Mutations in a nanobody designed against a DUF4286 family protein

The starting design was a 118-residue nanobody (VHH) modelled against a mostly helical surface of a DUF4286 family protein from Chitinophagaceae. All structures and binding effects described here were computed, and would need confirming by experiment.

Target sequence: MLIYNITMQAEWQIHDAWLLWMYETYLPYAMESGCFEKYQLVQLLETDDSEGPTYALQLYAQSKADYNRYLELYLPQIEHQSLEKWEGSLVSFATLMQVVE

Starting design: QVQLQESGGGLVQAGGSLRLSCAASGYISGLVVMGWYRQAPGKEREFVAAIINGKRLVYADSVKGRFTISRDNAKNTVYLQMNSLKPEDTAVYYCAAIPLDPSLIRYWGQGTQVTVSS

Here is the predicted structure of the unmutated complex.
């Protein structure tokens, strides 16, 4: 079980609109790809939130092949939409993780 | 399933007010967003206002300060109070509901016409 973890900081000005976009657009798009079996969206606590809150989106993939398929076929479109819509008001980075049993 | 029924549309003069209602029924505990979209003739459907998790209010810039979204939890009804209406607000207004489970399809009402005369 792999976790594609996307850490996102949204400036306070865009926060509510960005969270709506996550539920309305991002999450349906990512899950409809068929590359992930579930998601979890969490807010990081005890962090510097002076510019905005920080969230982690965790997308659970069963295999490296599913993850690679998402990165190659699906991710570029939604990253392009995100950059156009939020520009510098959203900062993000990703980490690939493995569930330790 | 979720069913959405809008009401409250009509004809109003510029500067007037209308209040739209959207009653939700069925399996409503799984919804994360309820809100309003609109579509003018020959244009794409556009976002108007929404409530996320029954708490966070979001507005399109074009309606901010004039429109107020609210919810009556007891009646499972979302309202859009539209003040200072302009001819540009003329559109069919649709209630929408988004499930927390993103594999489920978004729900739409049938729409209610709002016409603002100059």
């Amino acid at each position: 079980m792999l976790i594609y973890n996307i850490t996102m900081q949204a400036e306070w000005q865009i926060h509510d609109a960005w969270l709506l976009w996550m539920y309305e657009t991002y999450l349906p798009y990512a899950m409809e790809s068929g590359c992930f079996e579930k998601y979890q969206l969490v807010q990081l606590l005890e962090t510097d939130d002076s510019e905005g809150p920080t969230y982690a989106l965790q997308l659970y993939a069963q295999s490296k092949a599913d993850y690679n398929r998402y990165l190659e076929l699906y991710l570029p479109q939604i990253e392009h939409q995100s950059l156009e819509k939020w520009e510098g008001s959203l900062v993000s980075f990703a980490t690939l993780m493995q569930v330790v049993e | 399933q979720v069913q959405l029924q809008e009401s409250g549309g009509g004809l109003v003069q510029a500067g007037g007010s209308l209040r739209l209602s959207c009653a939700a029924s069925g399996y409503i505990s799984g919804l994360v967003v309820m809100g309003w979209y609109r579509q003018a003739p020959g244009k794409e459907r556009e976002f108007v206002a929404a409530i996320i998790n029954g708490k966070r209010l979001v507005y399109a810039d074009s309606v901010k300060g004039r429109f107020t979204i609210s919810r009556d939890n007891a009646k499972n009804t979302v309202y859009l109070q539209m003040n200072s209406l302009k001819p540009e607000d003329t559109a069919v207004y649709y209630c929408a509901a988004i499930p927390l489970d993103p594999s489920l399809i978004r729900y739409w009402g049938q729409g209610t016409q709002v016409t603002v005369s100059s």

Numbering is sequential along each chain and follows no antibody scheme. The binder's Val32 and Val33 in CDR1, Phe47 in the framework, and Ala50, Ile52, Arg56 and Val58 in CDR2 together covered target His15, Asp16, Leu19, Leu20 and Tyr23. Framework Tyr37 and CDR3 residues Ile98 and Arg106 met target Glu24, while Leu100 and Pro102, also in CDR3, reached target Tyr39 on a strand.

The first variant changed binder Val58 to Ile and Leu100 to Phe. Val58 had rested against target Asp16 and Leu20, and Leu100 had made a backbone hydrogen bond to target Tyr39. The predicted effect of the pair was weaker binding. The variant could not be placed reliably on the target, leaving the cause unclear.

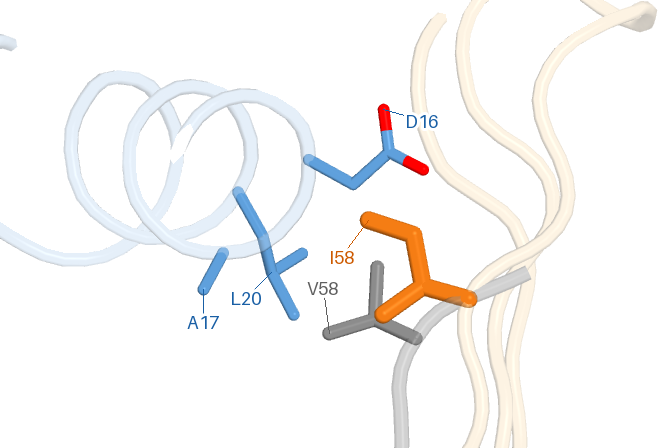
Binder Val58 to Ile near target Asp16 and Leu20, with the old side chain gray, the new one orange and target residues blue. These views use one predicted model apiece and draw its polar contacts as dashes; the text follows the consensus of the predictions, so the two can differ.

Next, binder Val33 went to Thr and Arg106 to Asn. Val33 had touched target Leu20 and Tyr23, while Arg106 had formed a salt bridge with target Glu24 and a hydrogen bond to its backbone. By the model's reckoning, this was a weaker binder than the starting design. Its position was uncertain, but either a hydroxyl in a hydrophobic patch or the loss of positive charge could have been costly.

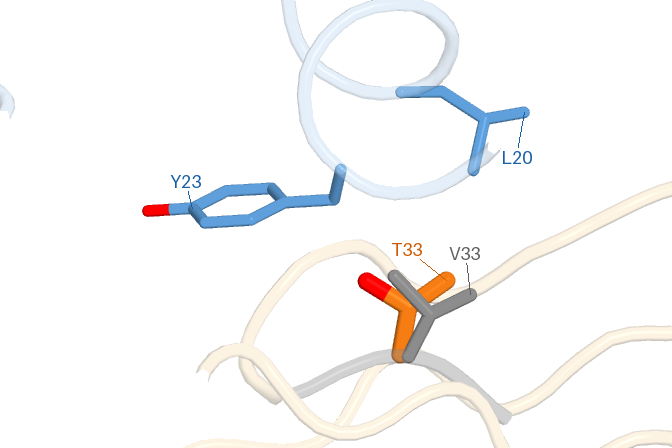
Binder Val33 to Thr, overlaid on the earlier design's pose, with target Leu20 and Tyr23.

Binder Val32 to Glu and Arg106 to Tyr replaced residues that had contacted target Tyr23 and Glu24, respectively. The prediction read as a probable loss in affinity. No dependable pose emerged. Both mutations made the binder more negative, which may have suited an acidic site poorly.

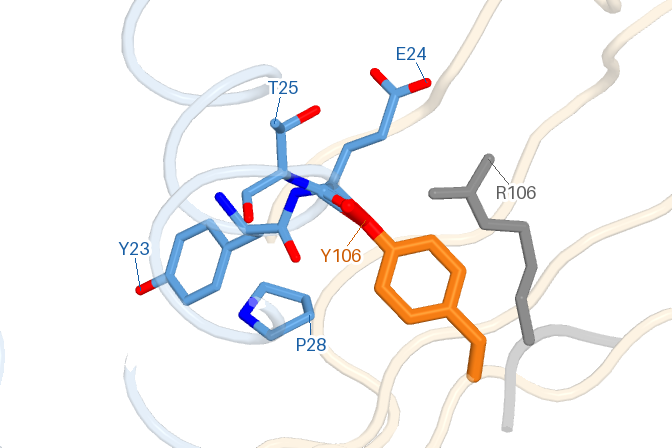
Binder Arg106 to Tyr beside target Tyr23, Glu24, Thr25 and Pro28.

Another variant combined binder Leu57 to Ser with Arg106 to Thr. Leu57 had only grazed target Asp16, whereas Arg106 had paired with target Glu24. With both mutations in place, the nanobody was predicted to bind worse. Its placement was unresolved, though the missing salt bridge was a possible cause.

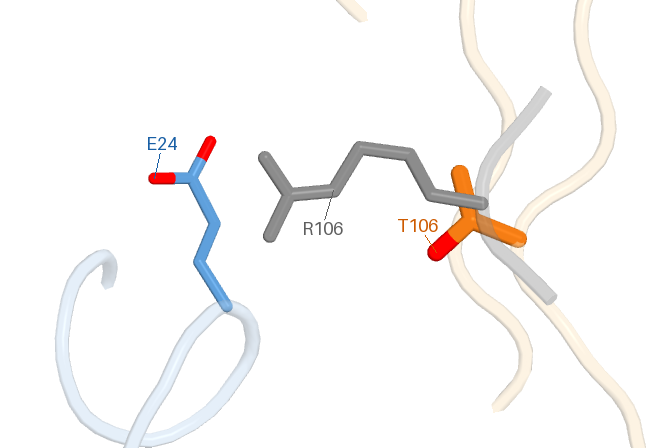
Binder Arg106 to Thr beside target Glu24.

Binder Val33 to Leu came with Asn53 to Glu. Val33 had sat against target Leu20 and Tyr23, and Asn53 had just brushed that tyrosine. The expected effect was that binding weakened. Without a trustworthy pose, crowding by the leucine could not be separated from an effect of the added acid.

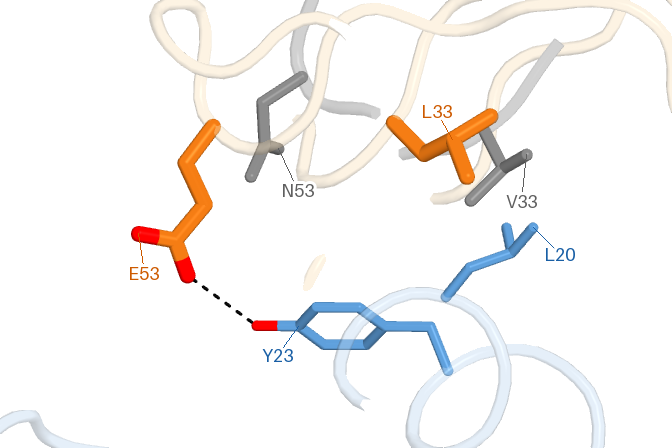
Binder Val33 to Leu and Asn53 to Glu, with target Leu20 and Tyr23.

Binder Val32, which lay against target Tyr23, was then changed to Leu alone. The model judged this variant a weaker binder, and the starting sequence remained the working design. No clear binding geometry was found. Since both residues are hydrophobic, size or branching may have mattered.

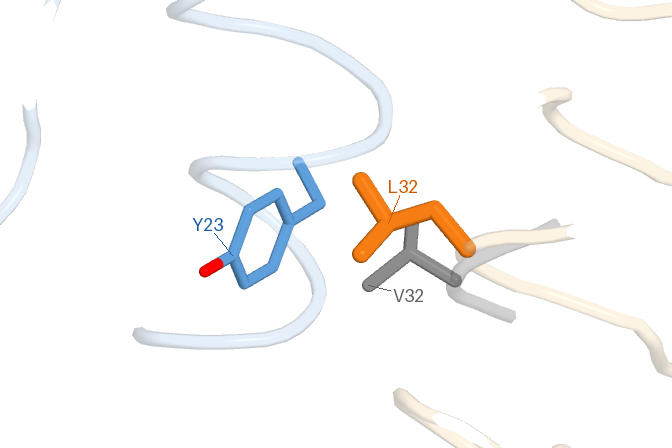
Binder Val32 to Leu beside target Tyr23.

Binder Arg56 to Tyr replaced a residue that had touched target His15 and formed a salt bridge with target Asp16. The computed result was a probable gain in affinity, and the variant became the working design. Tyr56 lay against target His15, Asp16 and Leu19. A broad ring reaching the hydrophobic leucine seemed worth more than the salt bridge, an interaction that often contributes little when exposed to water.

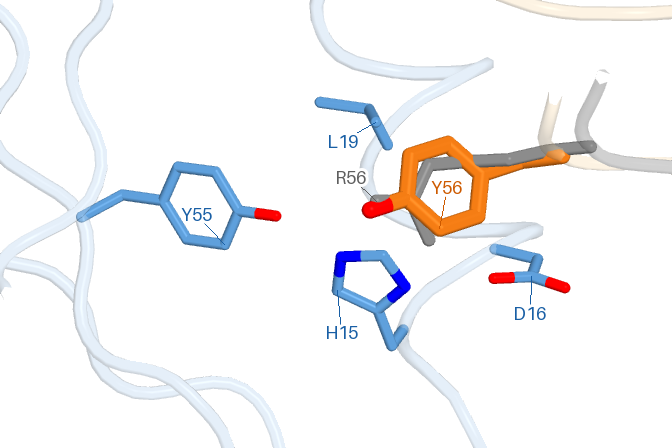
Binder Arg56 to Tyr among target His15, Asp16, Leu19 and Tyr55.

On that background, binder Ile52 went to Val and Arg106 to Thr. Ile52 had contacted target Leu19, Leu20 and Tyr23, while Arg106 by now leaned on target Glu24 without a salt bridge. So altered, the nanobody was expected to bind about the same, and neither mutation was kept. Val52 retained the isoleucine's partners, Thr106 made no lasting contact, and binder Asn53 gained packing and a hydrogen bond with target Tyr23. That gain may have offset the lost contact.

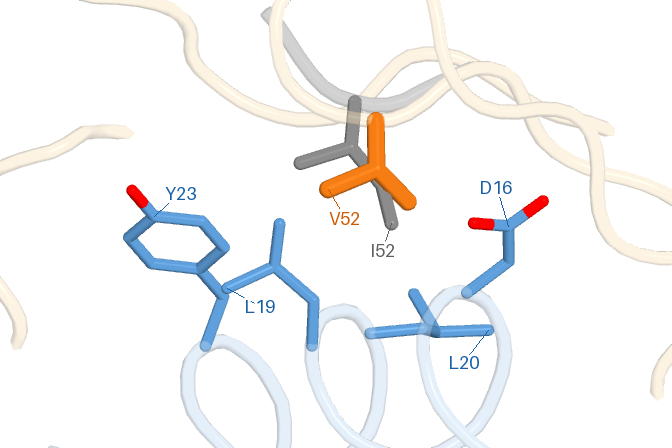
Binder Ile52 to Val with target Asp16, Leu19, Leu20 and Tyr23.

Binder Ala50, which sat against target Leu20, was changed to Pro. The predicted effect was much weaker binding, and the model found no convincing way to seat the variant. Proline lacks a backbone amide hydrogen and restricts the chain, so it may have distorted the strand leading into the CDR2 loop.

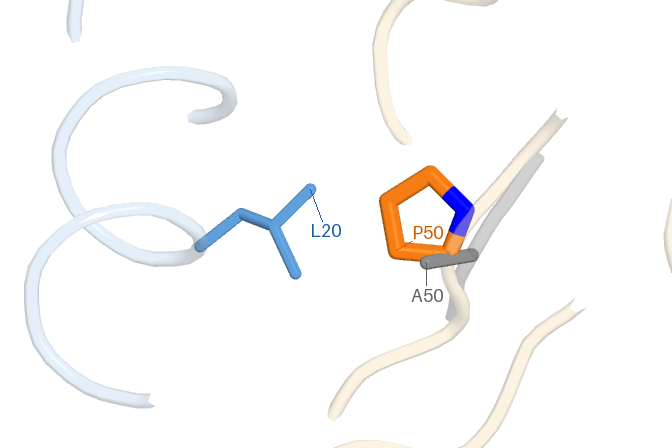
Binder Ala50 to Pro, overlaid on the earlier design's pose, with target Leu20.

Binder Leu100 and Arg106 were both changed to Lys. The leucine's backbone had hydrogen-bonded to target Tyr39, and the arginine had rested on target Glu24. By the model's reckoning, this variant bound more strongly than the working design, and both mutations were carried forward. Lys100 had no persistent contact, while Lys106 packed against Glu24 and restored the salt bridge. That pairing, or extra positive charge near an acidic surface, could explain the gain, but neither mutation was tested alone.

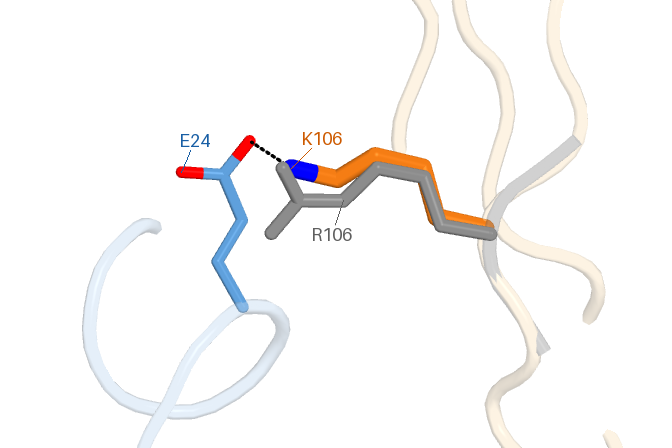
Binder Arg106 to Lys beside target Glu24.

The next variant took binder Tyr56 to Lys and Leu104 to Ala. Tyr56 had covered target His15, Asp16 and Leu19, and Leu104 had lain against target Leu27, Pro28 and Tyr39. The prediction pointed to a large loss in affinity. Lys56 formed a salt bridge with Asp16, and Ala104 had no stable contact. Binder Pro102 gained packing on target Met31, but binder Ala50 and Val58 lost theirs on target Leu20, as did binder Lys106 on target Glu24. Removing the ring and the leucine together apparently loosened the wider interface.

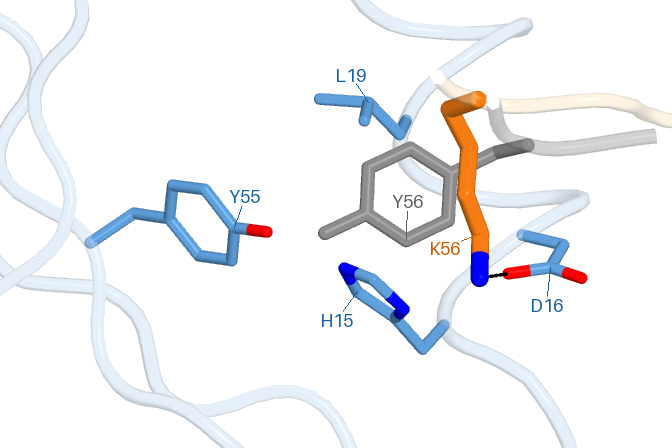
Binder Tyr56 to Lys among target His15, Asp16, Leu19 and Tyr55.

Binder Tyr56 to Val was paired with Pro102 to Arg. The tyrosine had contacted target His15, Asp16 and Leu19, while the proline had only skimmed target Met31, Glu37, Lys38 and Tyr39. With these in place, modelled binding was about the same, and the working design stood. Val56 kept Asp16 and Leu19, and Arg102 hydrogen-bonded to the backbone of Glu37. Valine may have supplied much of the useful packing, or the new bond may have made up a shortfall.

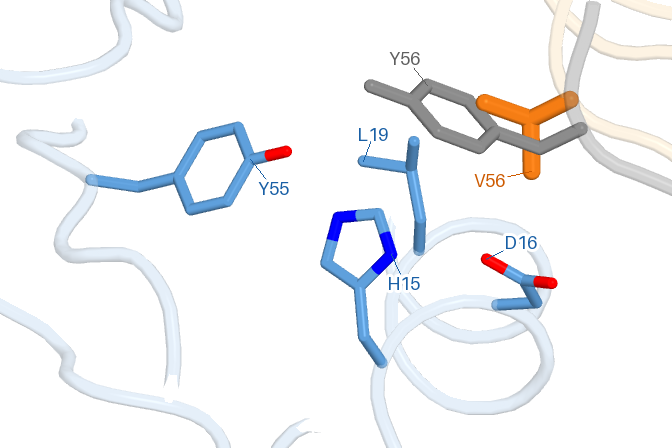
Binder Tyr56 to Val among target His15, Asp16, Leu19 and Tyr55.

Binder Val33 then went to Met, and Tyr56 back to Arg. Val33 had touched target Leu20 and Tyr23, and Tyr56 the patch from target His15 to Leu19. The expected effect was far weaker binding, with no reliable pose. The reversion presumably gave up the tyrosine's earlier benefit, and the longer methionine may also have fitted poorly.

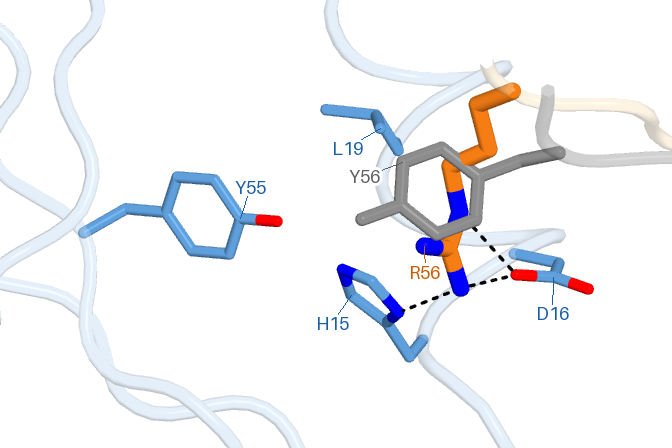
Binder Tyr56 to Arg among target His15, Asp16, Leu19 and Tyr55.

Binder Asn53 to Leu altered a residue in only glancing contact with target Leu19 and Tyr23. The model rated this variant a stronger binder, and it became the working design. Leu53 settled against Tyr23, probably extending the hydrophobic cover over the aromatic ring.

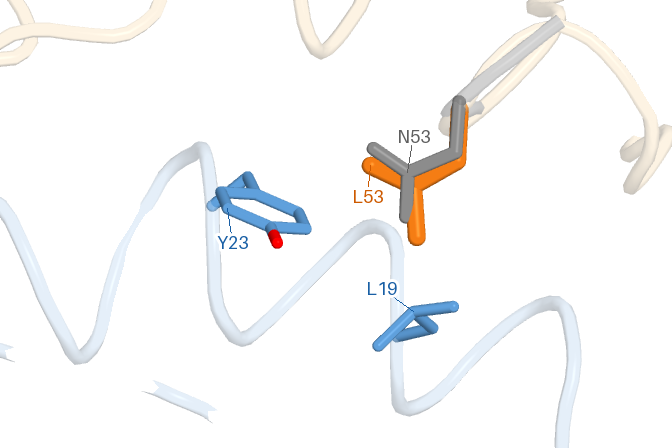
Binder Asn53 to Leu beside target Leu19 and Tyr23.

The neighbouring binder residue, Ile52, had nestled among target Leu19, Leu20 and Tyr23 and was now changed to Ser. The computed result was a steep drop in affinity, and the variant's placement was uncertain. Valine had preserved those contacts earlier, suggesting that serine was too small and polar for the patch.

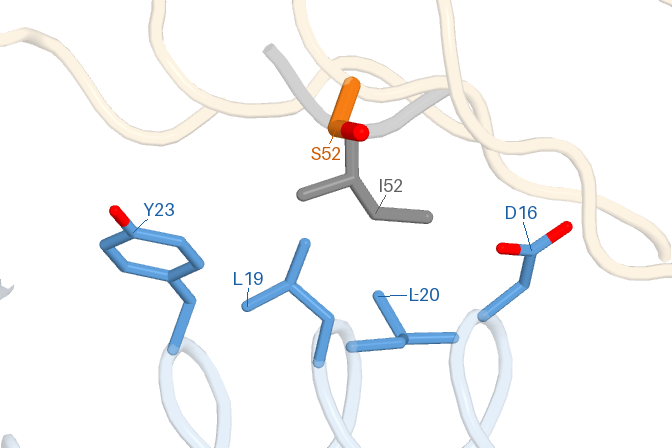
Binder Ile52 to Ser, overlaid on the earlier design's pose, with target Leu19, Leu20 and Tyr23.

Binder Leu57 to Thr came with Ser103 to Pro. Leu57 had brushed target Asp16, and Ser103 had made no consistent contact. With the pair in place, the nanobody was predicted to bind better, and both entered the working design. Thr57 still only grazed Asp16, while Pro103 rested on target Glu32. Binder Lys100 gained a backbone hydrogen bond to target Tyr39, and binder Pro102 closed onto target Met31 and Tyr39. The new proline may have steadied CDR3, although its contribution was not separated from the threonine's.

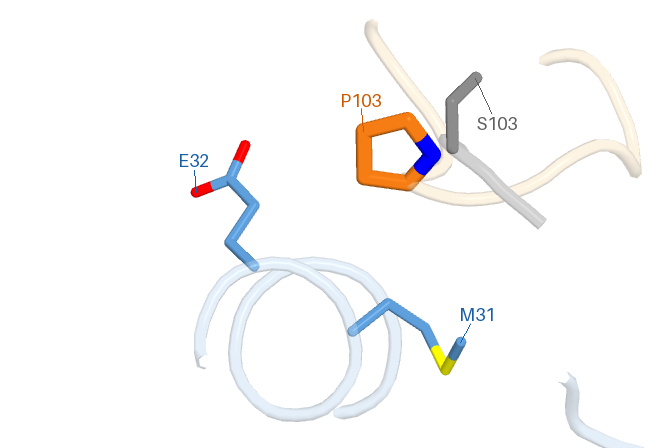
Binder Ser103 to Pro beside target Met31 and Glu32.

Binder Val33, still against target Leu20 and Tyr23, was changed to Trp. The modelled effect was much weaker binding, and the mutation was dropped. Trp33 contacted target Glu24 instead, and binder Ala50 lost its contact with Leu20. The indole appeared too bulky for the space valine had filled.

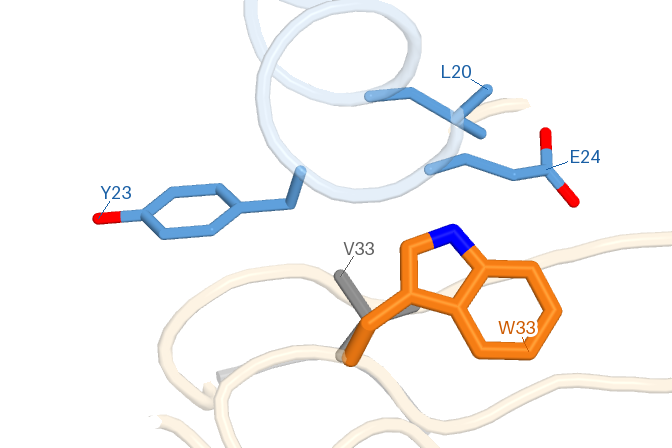
Binder Val33 to Trp with target Leu20, Tyr23 and Glu24.

The best design overall carried Asn53 to Leu, Arg56 to Tyr, Leu57 to Thr, Leu100 to Lys, Ser103 to Pro and Arg106 to Lys. It was predicted to bind far better than the starting design, and its interface was modelled with confidence.

Final design: QVQLQESGGGLVQAGGSLRLSCAASGYISGLVVMGWYRQAPGKEREFVAAIILGKYTVYADSVKGRFTISRDNAKNTVYLQMNSLKPEDTAVYYCAAIPKDPPLIKYWGQGTQVTVSS

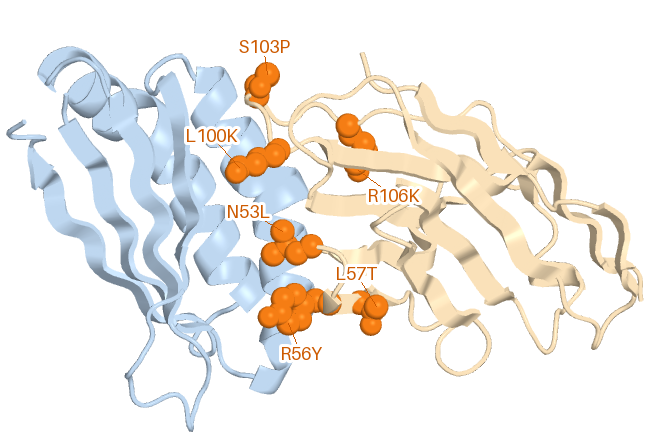
The final complex, with the target pale blue, the binder pale orange and side chains that differ from the start as orange spheres.

Overall, the predictions favored closely fitted hydrophobic cover over target Leu19, Leu20 and Tyr23. On the binder, that meant valines at 32 and 33, alanine at 50, a branched hydrophobic residue at 52 and leucine at 53, supported by Phe47 and Val58. Position 56 did best with an uncharged side chain reaching target Leu19, namely tyrosine or possibly valine. Target Glu24 was met by binder Tyr37, Ile98 and Lys106, while binder Pro102, Pro103 and Leu104 covered target Leu27, Pro28, Met31, Glu32 and Tyr39. The evidence for these CDR3 choices came only from paired mutations.

The predictions disfavored leucine at binder position 32, extra bulk at 33, proline at 50 and a small polar residue at 52. They also argued against giving up packing at 56 for a salt bridge to target Asp16.